Comparing minibinder variants against aldose 1-epimerase

The target is aldose 1-epimerase from Desulfovibrionaceae.

Target sequence: MTVTTTLINGLDCVILENETLAATLCPAAGGKISSLVLKNPDVELLWNNPRLVLRAYPVGTEYDPHFFGGIDELLPNDEKERINDRDYPDHGELWTSSLEWERTEEGIRLRADLPIAGLRYEKKLALGGAGQIRMTYRIVNLRQTENHFLLKMHAALRLHKGDRLICDAKRGEIADADFTGRHSARFFDWPHYGDERLDIAGGPEEARNEFFFLHDLGKGEMRMESPEAGTFFSYAFDTAVFPYAWYFATYGGWNGLYTGILEPASAVPCSLGTSMKNGTCTALAPGAELETIVTINVGRIA

Starting minibinder sequence: MESFSDYLTEQEFDDLLEMFIDAYEAFRRGESEKIEKFRARMREVLREAEGDEAFRRMLVAEFRHKARLLDIDFLALLDFDD

Structure prediction before any mutation:
């Protein structure tokens, strides 16, 4: 495995590479992975917004006009919100934070203190064999009081019509009825919404959107298979830390964009305040820490 | 080199991005005029940055990356060598 640096739109980025894959990371943008290439033959798995270039934005920047794509982590929140006299920024603090980084024996380590969140964030990445990326997250509560947060993976994938979302869940919840046009039920028996299957990606001509939360996970895996590309992307995670999997997709409906975002998540819904009231958000006592492993597996469908 | 601003104002770069999107849409319709317009603008910028190989590589790499994500046949039409 090699660790090299490159310059992308004036930003120092890091490339982790082995015989199977190459991942490009931007420490200045929260550690965003802007590119993940499965090699020989080379296939890019991540979606990037063609109207944007990779940039680092200040805290408080609106997310939607600056949705670059790639892989992000959301911390400590999703929805912009004021809670107990604290202003939580749109899609959290992490994506607009510059991370320090260093090479390790197994890969790299990224870290920052997040003053709005009151958290210390550390992420280690190591490339494994057979298309594996192992990520170890360590989050420490820096406040002298109990701290509450959402931790969410956020991988925007290149889609093809007929791609299949695989997640061992019993139940789905429509996250936004108006955005999706899905008003007939809020909860459904995954993957069927009435007579429709929600686990099969549409084509970009369909001009529609999906946004739902998957509940009651039988195992910690969320996977997209693409028969057309002959590839797959999978998250593996601890369901005690990530009991939910969110899926956001635009099949040409939102700004003409075409991507599906896989989001193992620690809480529901988008509002941190709501997740505090319903008891789903993560809570840490003063000085306590959360450590968890999330694995990305990519490869070919034989 | 810090960014695209060495040879393009923010507006000029935004215009270039829009020309790129227009070229892709033309490609999907089997039309060539906007593709050639985008290619010509790219060559003009690259000519103005002659001698600055870091900038030239960065600019070309950005648009080739975008094209690869959209369609490999579209990428094949984007030759900026002059």
């Amino acid at each position: 495995m090699t660790v090299t640096t490159t310059l992308i739109n004036g930003l120092d980025c890091v490339i982790l590479e082995n015989e199977t894959l190459a991942a490009t990371l931007c420490p200045a943008a929260g550690g965003k992975i802007s590119s993940l290439v499965l090699k020989n033959p080379d296939v890019e798995l991540l979606w990037n917004n063609p109207r944007l270039v990779l940039r680092a934005y200040p805290v408080g920047t609106e997310y939607d006009p600056h949705f670059f794509g790639g892989i992000d982590e959301l911390l400590p929140n999703d929805e912009k919100e004021r809670i107990n006299d604290r202003d939580y920024p749109d899609h959290g603090e992490l994506w607009t934070s510059s991370l320090e980084w260093e090479r390790t024996e197994e890969g790299i380590r990224l870290r920052a203190d997040l003053p709005i969140a009151g958290l210390r964030y550390e992420k280690k990445l190591a490339l494994g064999g057979a298309g594996q990326i192992r990520m170890t997250y360590r989050i420490v509560n820096l406040r002298q009081t109990e701290n509450h947060f959402l931790l969410k993976m956020h991988a925007a994938l290149r889609l093809h019509k007929g791609d299949r979302l695989i997640c061992d869940a019993k139940r789905g919840e429509i996250a936004d009825a108006d955005f999706t046009g899905r008003h007939s039920a809020r909860f459904f028996d995954w993957p069927h919404y009435g007579d429709e299957r929600l686990d099969i990606a549409g084509g970009p001509e369909e001009a529609r959107n999906e946004f739902f939360f998957l509940h009651d996970l039988g195992k910690g895996e969320m996977r997209m298979e693409s028969p057309e590309a002959g590839t797959f992307f999978s998250y593996a995670f601890d369901t005690a830390v990530f009991p939910y999997a969110w899926y956001f997709a635009t099949y040409g409906g939102w700004n003409g964009l075409y991507t599906g975002i896989l989001e193992p998540a620690s809480a529901v819904p988008c509002s941190l305040g709501t997740s505090m009231k319903n008891g789903t958000c993560t809570a840490l006592a003063p000085g306590a820490e959360l450590e968890t492993i999330v694995t990305i597996n990519v490869g070919r469908i034989a | 080199m810090e960014s695209f601003s060495d040879y393009l104002t923010e507006q000029e770069f935004d215009d270039l991005l829009e020309m790129f999107i227009d070229a892709y849409e033309a490609f999907r319709r089997g039309e060539s005029e906007k593709i050639e317009k985008f290619r010509a603008r790219m060559r003009e910028v690259l000519r103005e940055a002659e001698g600055d190989e870091a900038f030239r590589r960065m600019l070309v790499a950005e648009f080739r990356h975008k094209a690869r994500l959209l369609d490999i046949d579209f990428l094949a039409l984007l030759d900026f060598d002059d």

All structures and binding effects described here are computed rather than measured, and would need to be confirmed by experiment.

Trial 1. The starting design is the first incumbent. Its mutation Met1→Arg replaces a loop residue that just grazes target Leu7. For this variant, the predicted affinity holds steady. The arginine only brushes target Gly10, so one marginal contact seems to replace another, and the mutation is not kept.

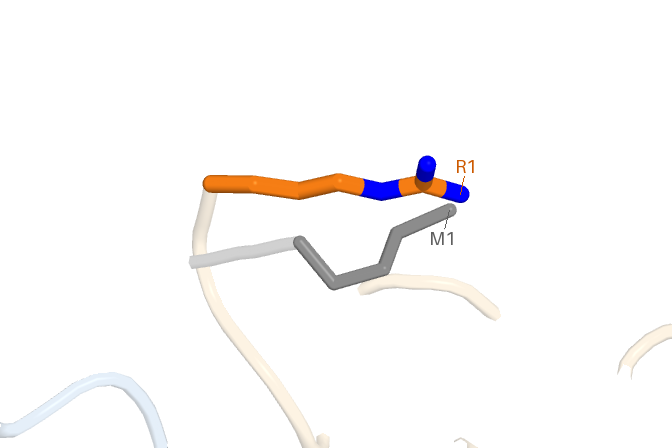
Met1→Arg, with the old side chain in gray and the new in orange; target residues, blue in close-ups, are too distant to be drawn here. These views use one predicted model apiece and draw its polar contacts as dashes; a bond that most other predictions lack is treated as absent in the text.

Trial 2. Glu62→Thr/Lys66→Met alters binder helix 3, where Glu62 rests against target Val53 and Lys66 hydrogen-bonds to the backbone of target Asn49, Pro50 and Leu52. In the prediction, this variant looks like a far worse binder than the incumbent. No reliable bound structure emerges. Methionine cannot donate lysine's hydrogen bonds to backbone carbonyls, a plausible cause, though either mutation could be responsible.

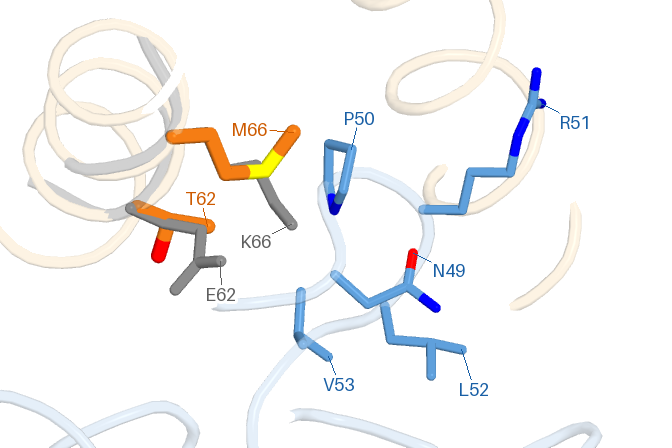
Glu62→Thr/Lys66→Met laid onto the earlier design's pose, beside target Asn49 through Val53.

Trial 3. The binder is modified through Phe4→His/Arg68→Leu. Phe4, in its N-terminal loop, lies against target Asn9 and Val53, while Arg68 in helix 3 hardly reaches target Arg158. Predicted affinity falls sharply, and the binder's placement becomes uncertain. A smaller, more polar ring may cover Val53 poorly, but that effect cannot be separated from the loss of the arginine.

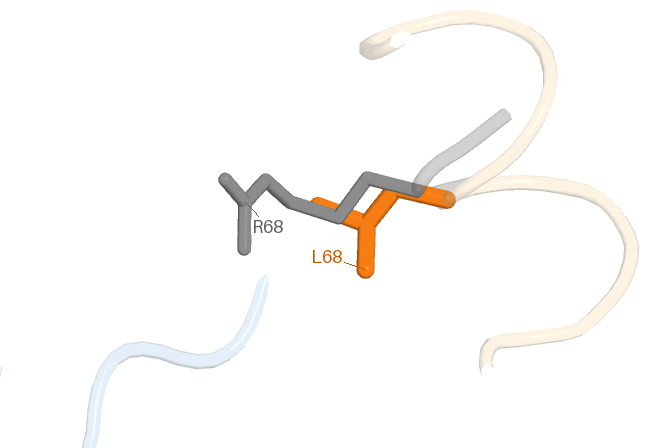
Arg68→Leu, with no target residue near enough to be drawn.

Trial 4. Phe13→His/Leu69→Glu changes a helix 1 residue that contacts target Val53 and a helix 3 residue nestled against target Glu44, Asn48 and Arg158. The backbone of binder Leu69 also hydrogen-bonds to that arginine. The computed verdict is strongly detrimental, with no dependable pose. The new glutamate may be repelled by target Glu44, although the histidine could also contribute.

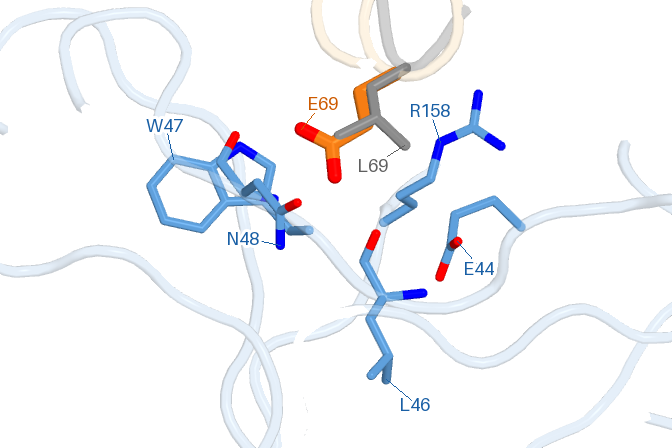
Leu69→Glu laid onto the earlier design's pose, among target residues including Glu44, Asn48 and Arg158.

Trial 5. Phe4→Gln changes only the binder ring that meets target Asn9 and Val53. This variant's modelled binding is weaker than the incumbent's. The glutamine's contacts cannot be assigned with confidence, but a flexible, polar amide is probably a poor substitute for a broad hydrophobic face.

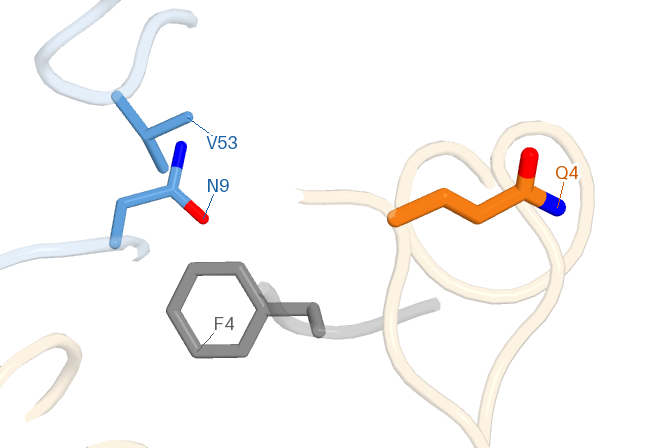
Phe4→Gln laid onto the earlier design's pose, with target Asn9 and Val53.

Trial 6. Ile21→Ala shortens a side chain in binder helix 1 that sits against target Pro50 and Arg51. For this variant, the predicted affinity declines, and the bound arrangement is uncertain. A lone methyl group likely cannot reach across the proline ring and the arginine's hydrocarbon stem. The starting design remains the incumbent.

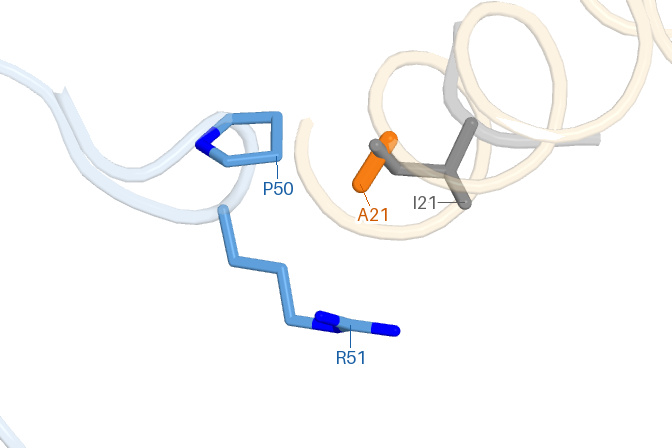
Ile21→Ala beside target Pro50 and Arg51.

Trial 7. Glu2→Thr changes a binder loop residue whose backbone hydrogen-bonds to the backbone of target Gly10. As modelled, the variant looks like a better binder than the incumbent. Threonine keeps the same bond, so the contacts do not explain the gain; its branched side chain may favor an extended backbone suited to this pairing. The mutation is carried forward in a new incumbent.

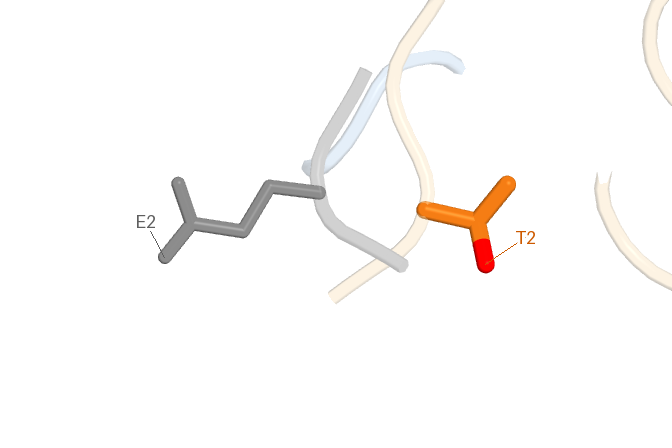
Glu2→Thr, with the old binder laid onto the new pose and no target residue close enough to be drawn.

Trial 8. Through Phe4→Arg, the binder exchanges the ring lying against target Asn9 and Val53 for a charged chain. In the incumbent, the backbone of Phe4 also hydrogen-bonds to that asparagine. Computed affinity falls steeply, and no trustworthy complex is obtained. Burying a charge against a valine is probably costly, and nearby target Arg55 may add repulsion.

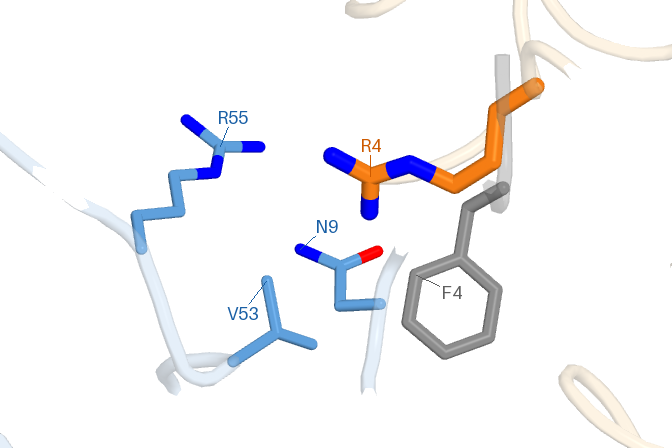
Phe4→Arg with target Asn9, Val53 and Arg55.

Trial 9. Phe20→Trp/Glu62→Ile enlarges a helix 1 residue that lightly touches target Pro50 and replaces the helix 3 glutamate resting on target Val53. The pair is predicted to be highly detrimental, and the binder cannot be placed reliably. The larger ring or the branched isoleucine might crowd the interface, but neither is tested alone.

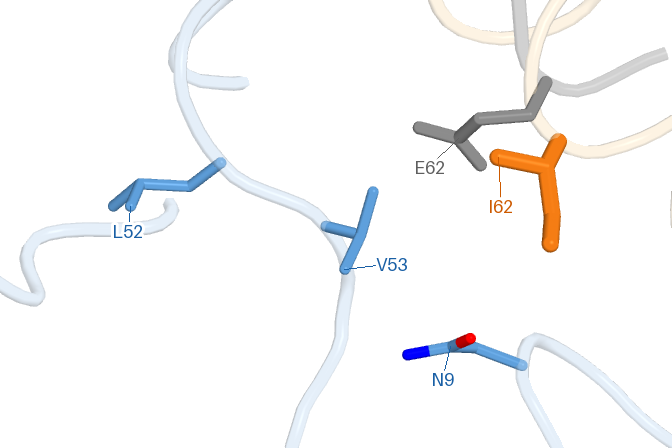
Glu62→Ile with target Asn9, Leu52 and Val53.

Trial 10. Met1→Arg is now assessed on the incumbent carrying Thr2, whose methionine skims target Leu7 and Gly10. Expected binding is on par with the incumbent's. The arginine lies against target Gly10 and forms a salt bridge with target Asp12. At a mobile chain end, such a bridge may only repay the cost of ordering and desolvating it. The incumbent keeps Met1.

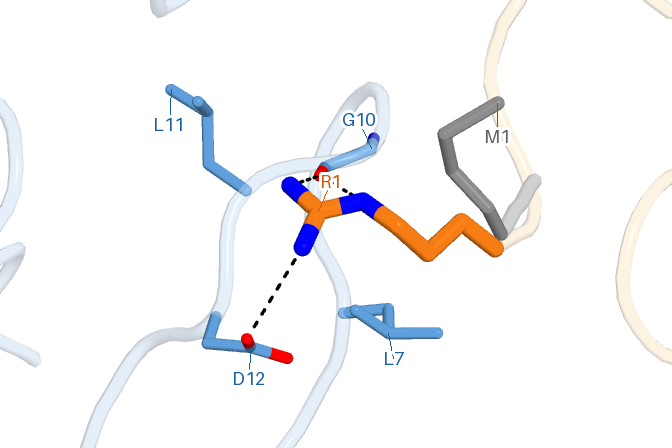
Met1→Arg with target Leu7, Gly10, Leu11 and Asp12.

Trial 11. Phe4→Val puts a smaller hydrophobic side chain where the binder's ring covers target Asn9 and Val53. For this variant, predicted affinity declines greatly, leaving no clear binding pose. Together with the glutamine and arginine results, this suggests that the position needs the ring's size and flat shape as well as its nonpolar character.

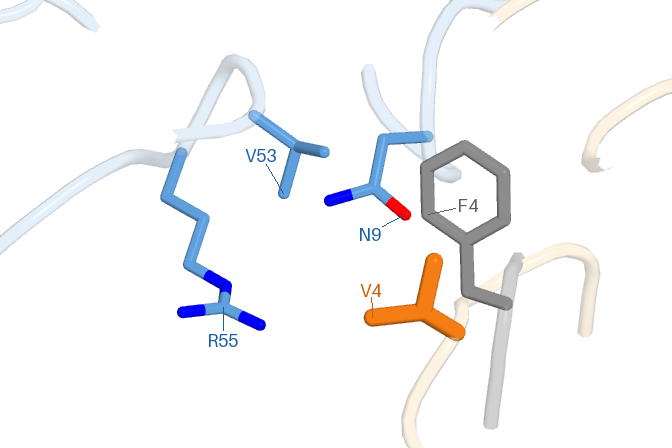
Phe4→Val with target Asn9, Val53 and Arg55.

Trial 12. Lys66→Phe replaces the helix 3 lysine that leans on target Pro50 and hydrogen-bonds to the backbone of target Asn49, Pro50 and Leu52. The variant looks, by computation, like a much worse binder than the incumbent. Its contacts are unresolved. A bulky ring with no donor would likely leave the target loop's carbonyls without a partner, as methionine would in trial 2.

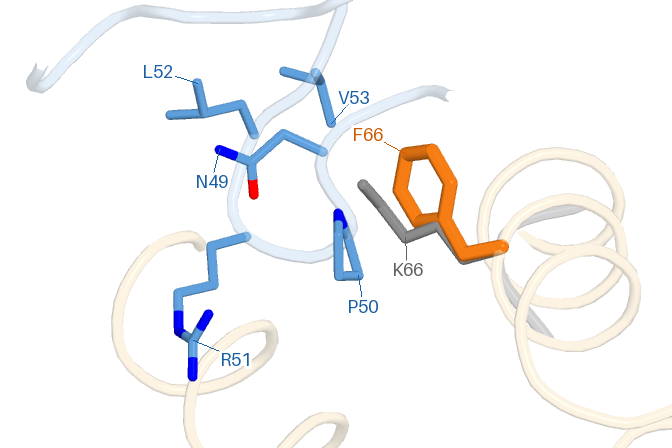
Lys66→Phe laid onto the earlier design's pose, beside target Asn49 through Val53.

Trial 13. The binder is modified through Glu10→Asp/Leu59→Phe, in helices 1 and 3 respectively, where neither original residue keeps a steady hold on the target. Predicted affinity falls. The aspartate just reaches target Arg55, and the phenylalanine makes no consistent target contact. These contacts do not explain the loss, and neither mutation can be singled out.

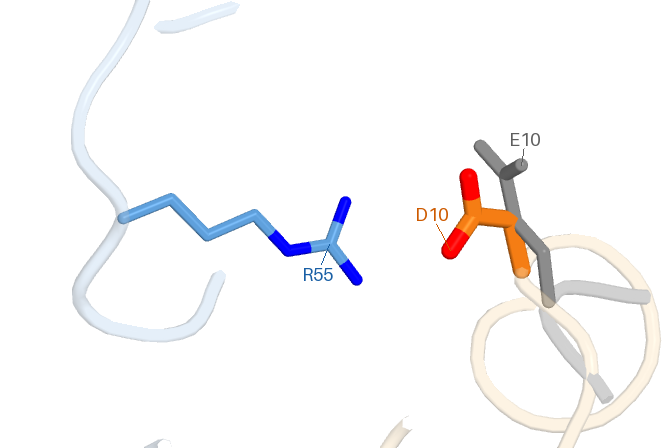
Glu10→Asp with target Arg55.

Trial 14. Leu70→Phe enlarges a residue in binder helix 3 that abuts target Pro50. The computed verdict is detrimental. Phenylalanine meets the same proline and gains no new partner, so its rigid bulk may simply fit less well than leucine. The Thr2 design is still the incumbent.

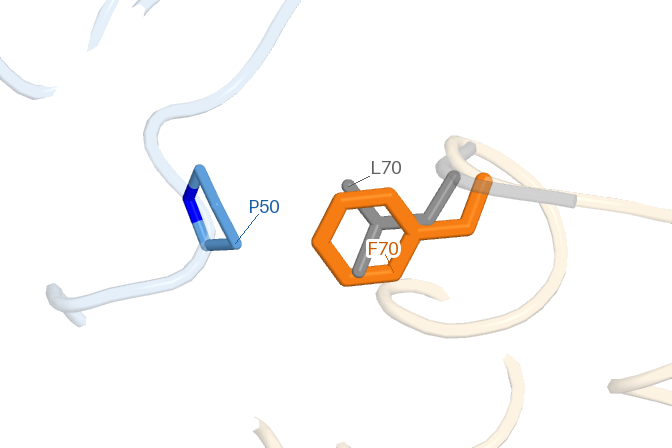
Leu70→Phe beside target Pro50.

Trial 15. Phe13→Leu trims the binder's helix 1 side chain that presses on target Val53. This variant's predicted binding is far stronger than the incumbent's. The leucine only grazes target Val53 and Arg55, but binder Leu17, a helical turn away, now settles against target Arg51 and Val53. Removing the ring plausibly lets the helix seat more snugly, so a smaller residue helps through its neighbor. This variant becomes the incumbent.

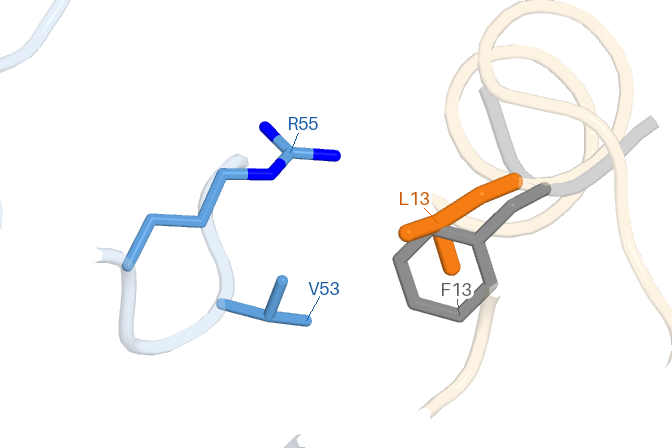
Phe13→Leu with target Val53 and Arg55.

Trial 16. Met1→Arg/Ile21→Val changes the binder's first residue, now resting on target Gly10, and the helix 1 residue against target Pro50 and Arg51. For this variant, the predicted affinity improves. The arginine hydrogen-bonds to the backbone of target Gly10 and forms a salt bridge with target Asp12. Valine keeps isoleucine's partners, while binder Lys66 loses its hydrogen bond to the target Pro50 backbone. The arginine may be better anchored here than in its earlier, neutral trials, or valine may fit more closely while retaining reach that alanine lacks. Neither is isolated on this incumbent, and both are kept.

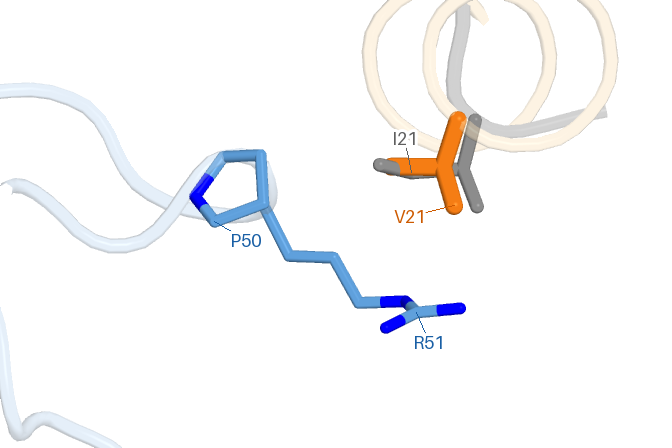
Ile21→Val beside target Pro50 and Arg51.

The best design overall carries Met1→Arg/Glu2→Thr/Phe13→Leu/Ile21→Val. It is predicted to bind far better than the starting design, and its interface is modelled with confidence.

Final sequence: RTSFSDYLTEQELDDLLEMFVDAYEAFRRGESEKIEKFRARMREVLREAEGDEAFRRMLVAEFRHKARLLDIDFLALLDFDD

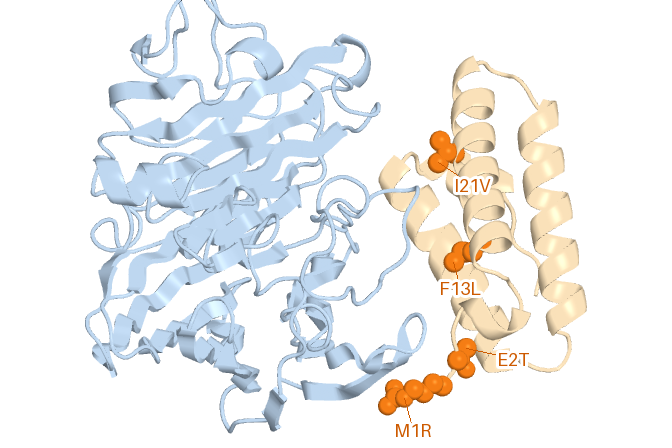
The whole final complex, with the target in pale blue, the binder in pale orange and the side chains that differ from the start as orange spheres.

The predictions favor a binder that closes around the target loop from Asn48 to Val53. In binder helix 1, this means medium-sized aliphatic side chains: leucine rather than phenylalanine at position 13, Leu17 against target Arg51, Leu52 and Val53, and valine or isoleucine at position 21 against target Pro50 and Arg51. In helix 3, the predictions favor Lys66 as a donor to the target loop's backbone, and leucine at position 70. The binder's N-terminal loop does best with Thr2 paired to target Gly10 and the Phe4 ring across target Asn9 and Val53.

Other modelled contacts are present in the best design without a demonstrated benefit of their own. Binder Arg1, Glu10 and Glu18 form salt bridges with target Asp12, Arg55 and Arg51, respectively. Binder Glu62 lies on target Val53, while binder His65, Leu69 and the backbone of Arg68 engage the target patch of Glu44, Asn48 and Arg158.

On the binder, the predictions argue against polar, charged or small replacements for Phe4, alanine at position 21, and phenylalanine at positions 13, 66 or 70. Replacing Glu62 or Leu69 also calls for caution, though that evidence comes only from paired mutations.